# Substitutions in a minibinder against a YdhG-like domain-containing protein

Target sequence: MATSKSGAGFTAEERAAMKEHAQELKTAARRGKTTKADGEADVLAKIAELDEPDRGIATRIHEIVKSAAPDLTPKTWYGMPGWAKDGKIVCFFQPAAKFKARYGTLGFNDIATLDDGQMWPTAFAVTELTPATEARITELVKKAV

Starting minibinder, 89 residues: MIEEFREKAEEIEREFGVEPVWLVADEENNEIEAGFIIESNGKEKFVRLELIGGEIYVKQGNHIPHLEEEKLDSLDSKIIEIIREFLSQ

This is the structural model for those sequences.
């Protein structure tokens, strides 16, 4: 284990996420091939571990992704809910409390097709879901695939 | 290719004294991944080396999960150069 001194290094939450990632890899290797049903069960289990409001937000985002982008495979990623295309995470939800952050984050990775000119957003703070926010997430997810 | 990957990870450990935080192989799918935390002058960098889908990737950064990704042509000296450059800072 590496020890950080000055500059803080990785937080305890980040180190825990690294350990979760290692376990995700071991589980995937044991299964051989992760099915969509396996991935959904994994994501739902992680969501169930969350406290409110993170749990409610993550639950709704999962349902939105399932509806708007049904070809994505749910997949946990560093212990977070994620949704993947061909094994690569397109988007994910970083819960606020689990990472000691002010807000949850809906993030989009490099393969998400959100391109719009020379600059576009790839991460969104989420504190509460309203019908307007859900509609916006739906549009983003549809564009990202 | 998994054996070459394991040898590269061992080379990194021998040359830099850095054990992987994980090294996980999926023999059935011919996939393997190793993660390293590298420290220099009070700063840390996370470096992840992956063999997935017959391709080799290095991912690096100082904030999880946001890592910069680069596809490599081979397991040769590129990962060693990345680590040396960080350690020289």
């Amino acid at each position: 284990m590496a020890t950080s001194k000055s500059g803080a290094g990785f937080t305890a939450e980040e180190r825990a996420a690294m350990k979760e990632h290692a376990q995700e890899l071991k589980t995937a290797a044991r299964r051989g091939k992760t099915t969509k049903a396996d991935g959904e069960a994994d994501v739902l289990a992680k969501i169930a571990e969350l406290d409110e409001p993170d749990r409610g937000i993550a639950t709704r985002i999962h349902e939105i992704v399932k509806s708007a982008a049904p070809d994505l495979t749910p997949k946990t990623w560093y212990g977070m809910p994620g949704w993947a295309k061909d094994g690569k995470i397109v988007c994910f939800f970083q819960p606020a409390a689990k990472f000691k952050a002010r807000y949850g984050t809906l993030g989009f990775n490099d393969i998400a097709t959100l391109d719009d000119g020379q600059m576009w957003p790839t991460a969104f703070a989420v504190t509460e879901l309203t019908p307007a926010t859900e509609a916006r997430i739906t549009e983003l997810v549809k564009k990202a695939v | 290719m998994i054996e070459e990957f394991r040898e590269k990870a061992e080379e990194i450990e021998r040359e830099f004294g850095v054990e992987p935080v994980w090294l996980v192989a999926d023999e059935e799918n011919n996939e393997i991944e190793a993660g390293f935390i590298i420290e220099s002058n009070g700063k840390e960098k996370f470096v992840r080396l992956e063999l997935i889908g017959g391709e080799i990737y290095v991912k690096q950064g100082n904030h999880i999960p946001h890592l910069e990704e680069e596809k490599l042509d081979s397991l040769d000296s590129k990962i060693i150069e990345i680590i040396r450059e960080f350690l020289s800072q």

The site on the YdhG-like target comprised a largely helical stretch from Phe10 to Gly32 and a patch formed by Trp77, Tyr78, Met80 and Phe92. The starting binder laid three strands against the helical stretch, while its Ile64–Pro65 loop reached the patch. All structures and binding changes here came from a computational model, and none was measured. Each candidate was built on the best design so far, the incumbent, and compared with it.

## 1. P65G

P65G replaced a binder loop proline that rested against target Trp77, Tyr78, Met80 and Phe92. In a word, predicted binding was worse, and the substitution was dropped. The candidate could not be placed reliably on the target. Glycine offers no side chain to this hydrophobic patch and may also have loosened the loop.

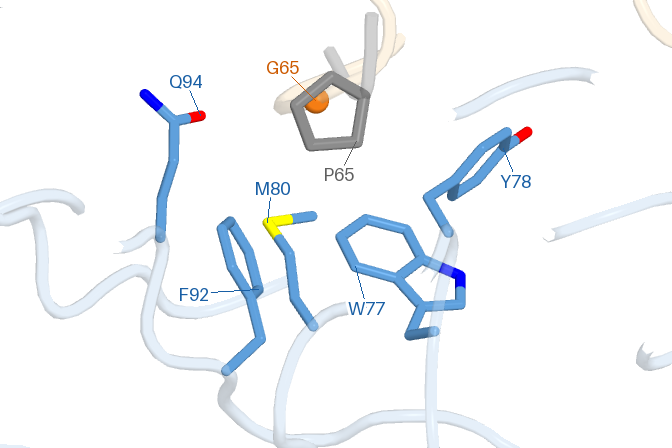
P65G is shown with the old side chain gray, the new residue orange, and target Trp77, Tyr78, Met80 and Phe92 blue. Dashes in these pictures mark polar contacts in a single prediction; the text follows the consensus of the predictions, so the two can differ.

## 2. I64E

I64E changed a binder loop residue that contacted target Phe10, Glu14, Met18 and Tyr78, with a backbone hydrogen bond to Glu14. With it in place, the binder was expected to bind far worse, so Ile64 stayed. No dependable pose emerged. A negative charge probably sat badly among hydrophobic side chains and beside another glutamate.

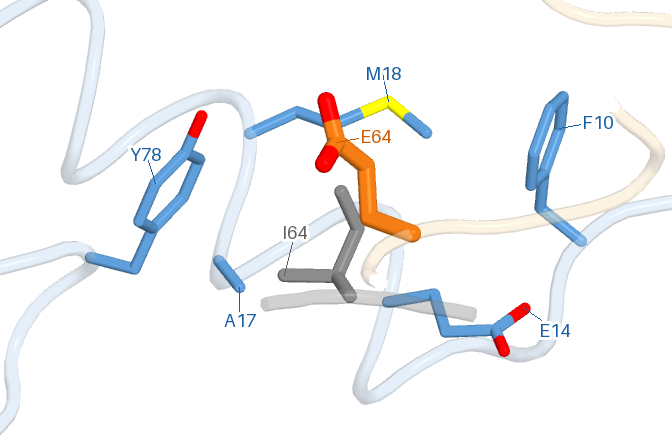
I64E is shown with target Phe10, Glu14, Met18 and Tyr78.

## 3. H63K

H63K altered a binder loop histidine that only grazed target Phe10 and Glu14. Predicted affinity improved, and the candidate became the incumbent. The lysine remained just as peripheral, and binder Pro65 lost its packing against target Phe92. Attraction to the target's acidic Glu14 may have helped, but the contacts showed no clear cause.

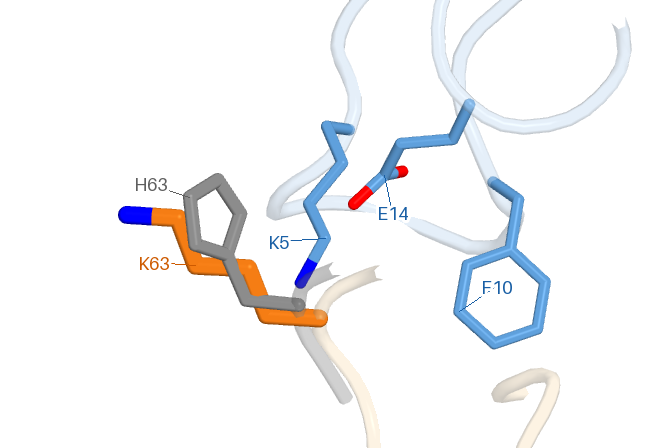
H63K appears beside target Lys5, Phe10 and Glu14.

## 4. R48F

R48F replaced an arginine on the binder's third strand that hydrogen-bonded to target His21 and Tyr78. The binder ended up far worse in modelled binding, and Arg48 was retained. The model found no convincing arrangement for the complex. A wholly nonpolar ring may have been a poor match for the polar groups there.

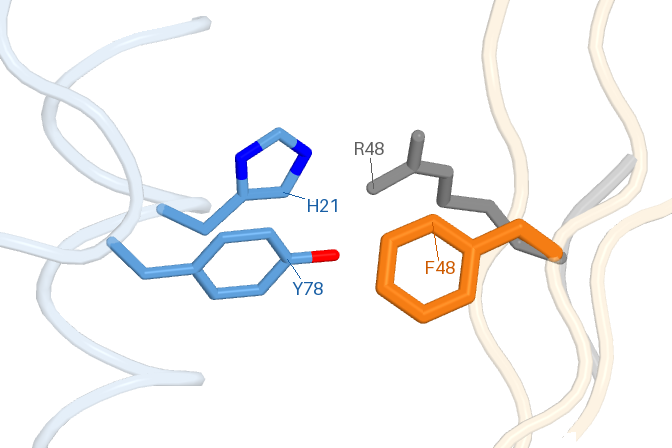
R48F is laid onto the incumbent's pose, next to target His21 and Tyr78.

## 5. D26N and H66F

D26N changed a first-strand binder aspartate lying against target Ala29, and H66F a loop histidine that skimmed target Phe92 and Gln94. According to the model, the pair enhanced binding, and both were carried forward.

Binder Asn26 kept the Ala29 contact and hydrogen-bonded to the target backbone at Ala28 and Gly32, while binder Phe66 settled against target Phe92 and Thr105. Binder Pro65 regained target Phe92, and at target His21, binder Arg48 gained packing as binder Glu33 lost its hydrogen bond. Unlike aspartate, asparagine can donate hydrogen bonds to backbone carbonyls, and phenylalanine suits an aromatic neighbour, so either substitution could have contributed.

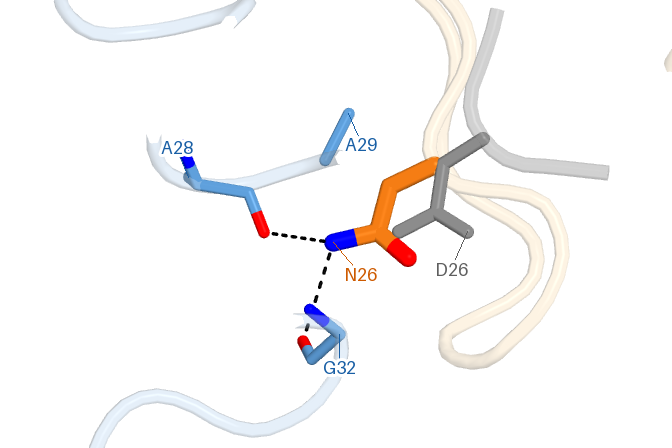
D26N is shown with target Ala28, Ala29 and Gly32.

## 6. N29S

N29S shortened a binder loop residue that hydrogen-bonded to the backbone of target Gly32. In this variant, predicted recognition of the target was about the same, and the incumbent stood. The serine made no lasting contact, while binder Glu33 recovered its hydrogen bond to target His21. The lost bond was perhaps minor, or offset by the recovered one.

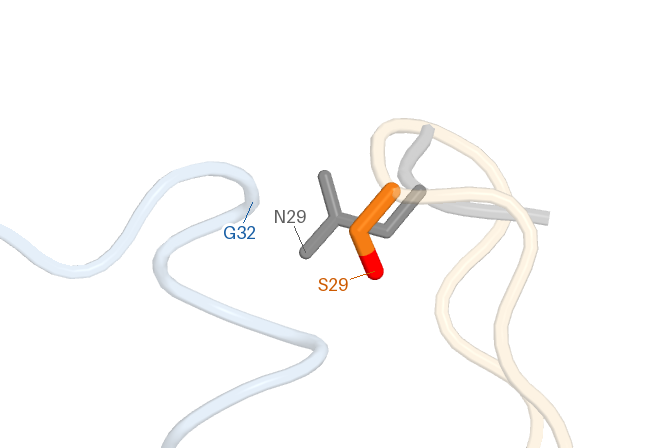
N29S appears with target Gly32.

## 7. R48Y

R48Y revisited binder Arg48, which hydrogen-bonded to target His21 and Tyr78 and also leaned on His21. The predicted effect was, in a word, neutral, and arginine stayed.

The tyrosine only brushed target Tyr78. Elsewhere, binder Glu33 hydrogen-bonded to target His21, binder Glu50 formed a salt bridge with target Lys88, and binder Ile52 met target Gly87. Arginine's hydrogen bonds thus seemed replaceable. The polar hydroxyl may explain why tyrosine was tolerated where phenylalanine was not, although the two were tried on different incumbents.

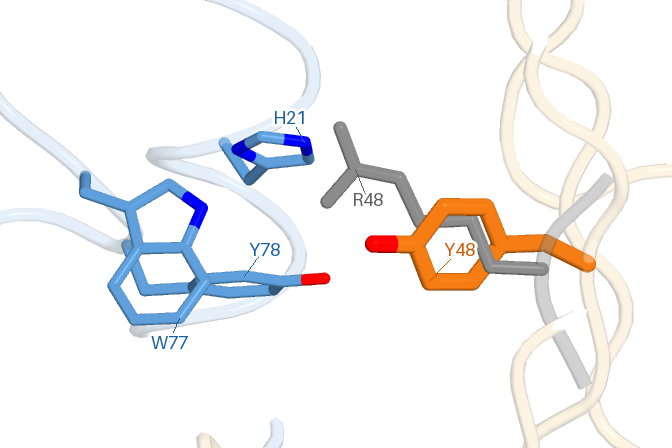
R48Y is shown with target His21, Trp77 and Tyr78.

## 8. K43R and F46L

K43R and F46L both lay on the binder's third strand, where the lysine grazed target Gly7 and Ala8 and the phenylalanine pressed against target Phe10 and Met18. With both in place, the binder was expected to bind better, and it became the incumbent.

Each new residue kept its predecessor's contacts. Target His21 regained its hydrogen bond with binder Glu33 and lost its contacts with binder Arg48. Leucine may have fitted the hydrophobic surface more comfortably, but neither substitution was tested alone.

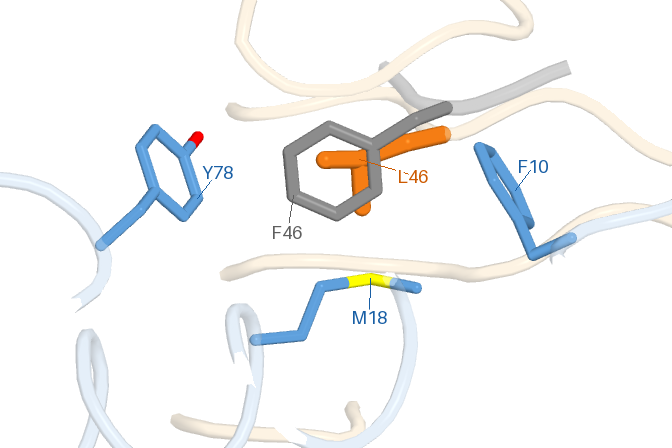
F46L is shown with target Phe10, Met18 and Tyr78.

## 9. E33I and I37E

E33I and I37E changed the binder's second strand. Its Glu33 had hydrogen-bonded to target His21 and lain against His21 and Leu25, while its Ile37 contacted target Phe10 and Met18. Predicted affinity was severely compromised, and the pair was discarded. No reliable pose was obtained. Placing a charge against hydrophobic residues was a plausible cause, as was removing the histidine's polar partner.

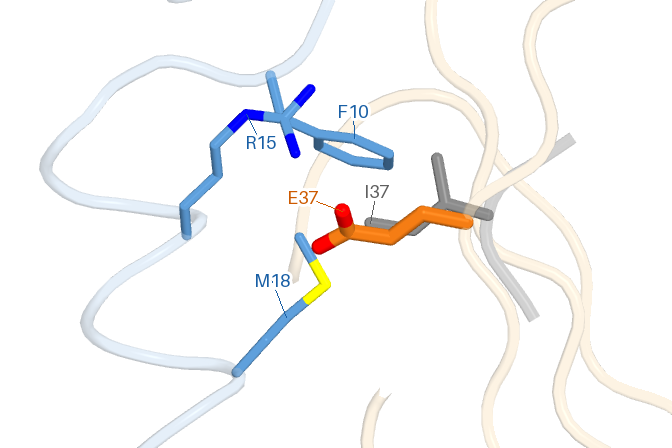
I37E is laid onto the incumbent's pose, near target Phe10, Arg15 and Met18.

## 10. N26S and Y57E

N26S replaced the binder asparagine that touched target Ala29 and bonded to the backbone of Ala28 and Gly32. Y57E replaced a fourth-strand tyrosine in marginal contact with target Lys88. Modelled binding ended up far worse, and neither was kept.

Neither new residue held a steady contact. Binder Val24 lost target Lys26, although binder Trp22 picked up target Tyr78. Serine may have been too short to reach the target backbone, and the glutamate formed no salt bridge with the nearby lysine. Their shares of the loss could not be separated.

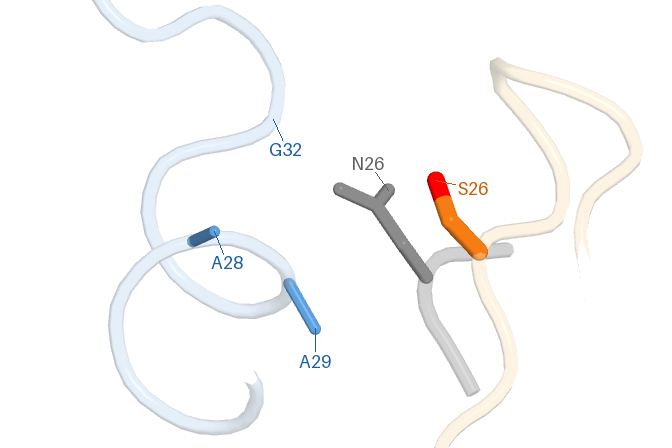
N26S appears beside target Ala28, Ala29 and Gly32.

## 11. E28Q and N29H

E28Q and N29H altered the binder loop at target Gly32, which the glutamate touched and whose backbone the asparagine hydrogen-bonded. The model suggested little effect on binding, so the incumbent remained. Glutamine and histidine reproduced those contacts, which probably explained the tolerance. Binder Asn26 lost both hydrogen bonds to the target backbone, suggesting that their loss alone did not account for candidate 10.

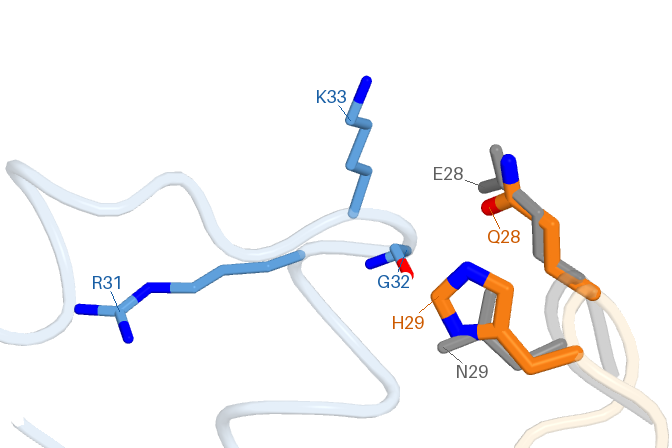
E28Q and N29H are shown with target Arg31, Gly32 and Lys33.

## 12. K45Y and G61F

K45Y and G61F put aromatic rings on the binder's third and fourth strands, at positions that only skimmed target Phe10. In this variant, computed recognition was far poorer, and both were dropped.

Both rings merely grazed target Phe10, with binder Phe61 also brushing target Tyr78. Binder Ile64 lost target Phe10, binder Pro65 lost target Tyr78, and binder Asn26 lost its bond to target Ala28. The added bulk may have displaced the neighbouring loop without supplying useful packing of its own.

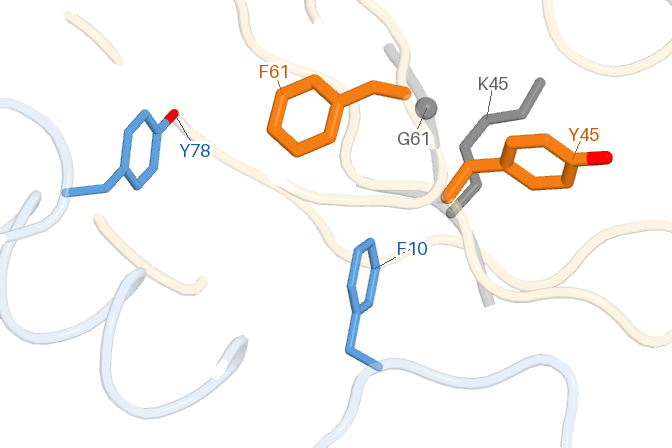
K45Y and G61F appear with target Phe10 and Tyr78.

## 13. P65S

P65S returned to the binder proline that lay against target Trp77, Tyr78, Met80 and Phe92. The prediction could be summed up as neutral, and proline stayed.

Serine held only Trp77 and Phe92 of that patch. Binder Ile64 gained target Phe99 but lost Phe10 and its backbone bonds to Glu14 and Gln94, while binder Phe66 gained target Ala123. The proline ring appeared dispensable: a small side chain may have supplied enough contact or restraint where glycine had not.

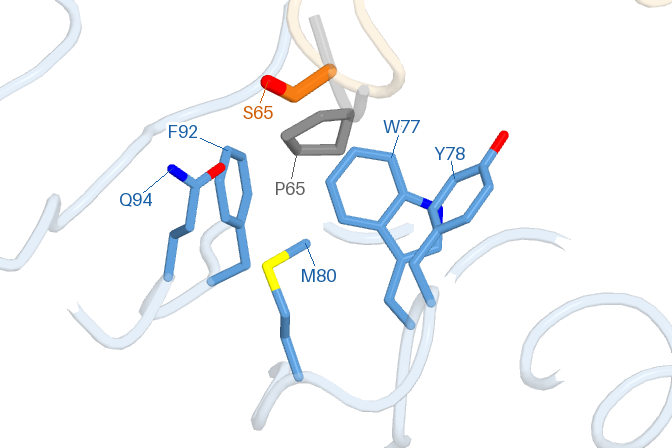
P65S is shown with target Trp77, Tyr78, Met80, Phe92 and Gln94.

## 14. L67F

L67F enlarged a binder loop leucine that scarcely reached target Tyr78. With phenylalanine in place, the binder was predicted to bind better, and the substitution was adopted. The ring packed against target Trp77 and Tyr78, probably benefiting from its broader aromatic surface. Target Lys88 also gained packing from binder Ile52, a salt bridge from binder Glu55 and a hydrogen bond from binder Tyr57, so part of the benefit may have been indirect.

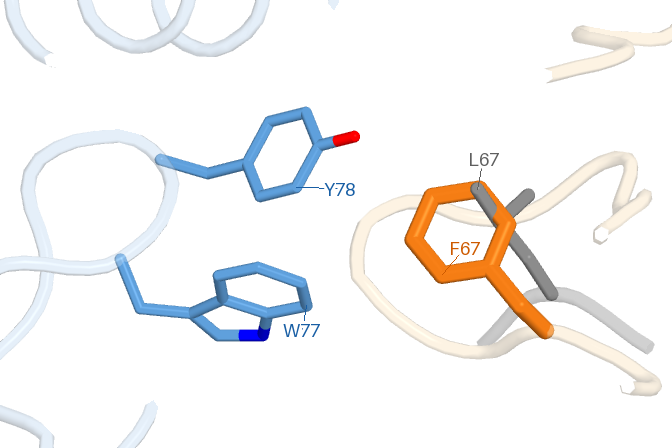
L67F appears beside target Trp77 and Tyr78.

## 15. F67M and E69F

F67M replaced the binder ring lying on target Trp77 and Tyr78, and E69F a fifth-strand glutamate touching the like-charged target Asp110. Computed affinity was reduced, and the incumbent stood.

Binder Met67 only brushed target Tyr78, binder Phe69 rested on target Asp110, and binder Glu55 lost its salt bridge to target Lys88. The lost aromatic packing may have outweighed any relief of charge repulsion, though neither change was isolated.

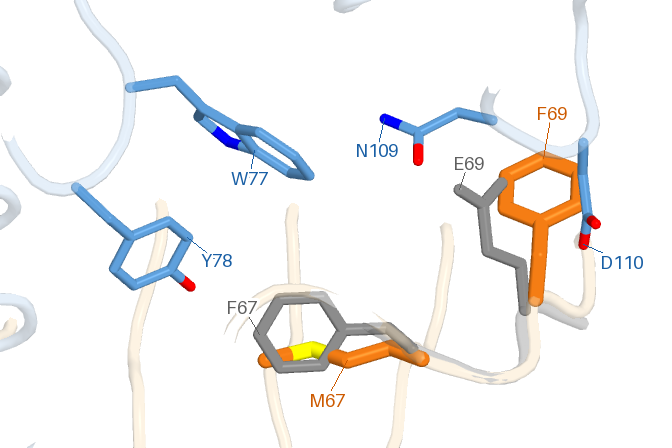
F67M and E69F are shown with target Trp77, Tyr78, Asn109 and Asp110.

## 16. I52L and N62K

I52L changed a third-strand binder residue contacting target Gly87 and Lys88, and N62K a loop residue whose backbone hydrogen-bonded to target Lys5. Predicted binding ended up about as before, and neither was carried forward.

The leucine retained only target Lys88, and the lysine grazed target Phe10 without making the backbone bond. Binder Glu55 lost its salt bridge, and binder Glu69 no longer packed against target Asp110. These outlying contacts may have contributed little on balance.

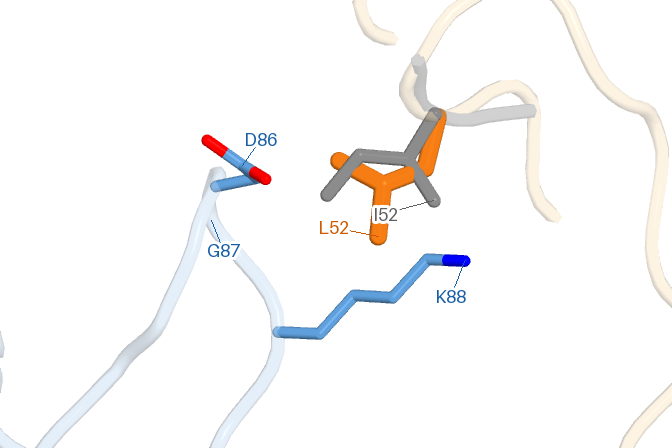
I52L appears with target Asp86, Gly87 and Lys88.

## The final design

Candidate 14 was the best overall and was predicted to bind far better than the start. It carried D26N, K43R, F46L, H63K, H66F and L67F.

Final sequence: MIEEFREKAEEIEREFGVEPVWLVANEENNEIEAGFIIESNGREKLVRLELIGGEIYVKQGNKIPFFEEEKLDSLDSKIIEIIREFLSQ

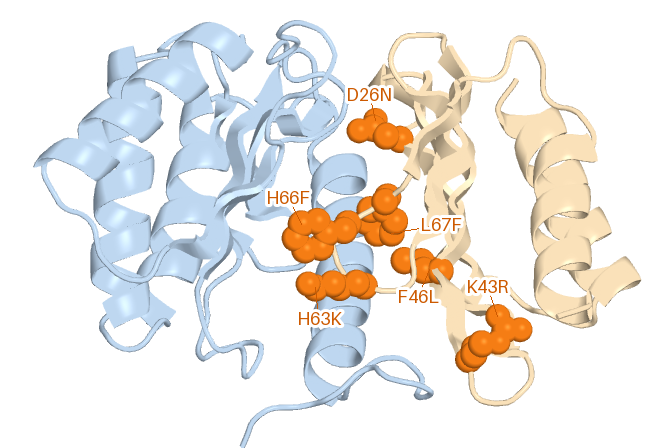
The final complex shows the target in pale blue and the binder in pale orange, with side chains that differ from the start as orange spheres.

## What this target wants from a binder

The predictions favored hydrophobic cover for the target's Phe10, Met18 and Leu25, supplied by binder Trp22, Val24, Ile37, Leu46 and Ile64. At the target's Trp77, Tyr78 and Phe92, they favored a binder loop with proline or serine at 65 followed by two phenylalanines. Phe67 had support from a single substitution, as did Lys63 earlier in the loop, whereas Phe66 arrived in a pair.

Polar binder residues bordered this core: Asn26 at the target backbone near Gly32, Glu33 at target His21, Glu44 at target Arg15, Arg48 at target Tyr78, and Glu55 and Tyr57 at target Lys88. Binder positions 28, 29, 52 and 62 tolerated the changes tried, and 48 accepted tyrosine.

In the binder, the predictions disfavored glutamate at 64, phenylalanine at 48 and glycine at 65. On the evidence of pairs only, they also disfavored swapping the charged and hydrophobic residues at 33 and 37, adding rings at 45 and 61, combining Ser26 with Glu57, and combining Met67 with Phe69.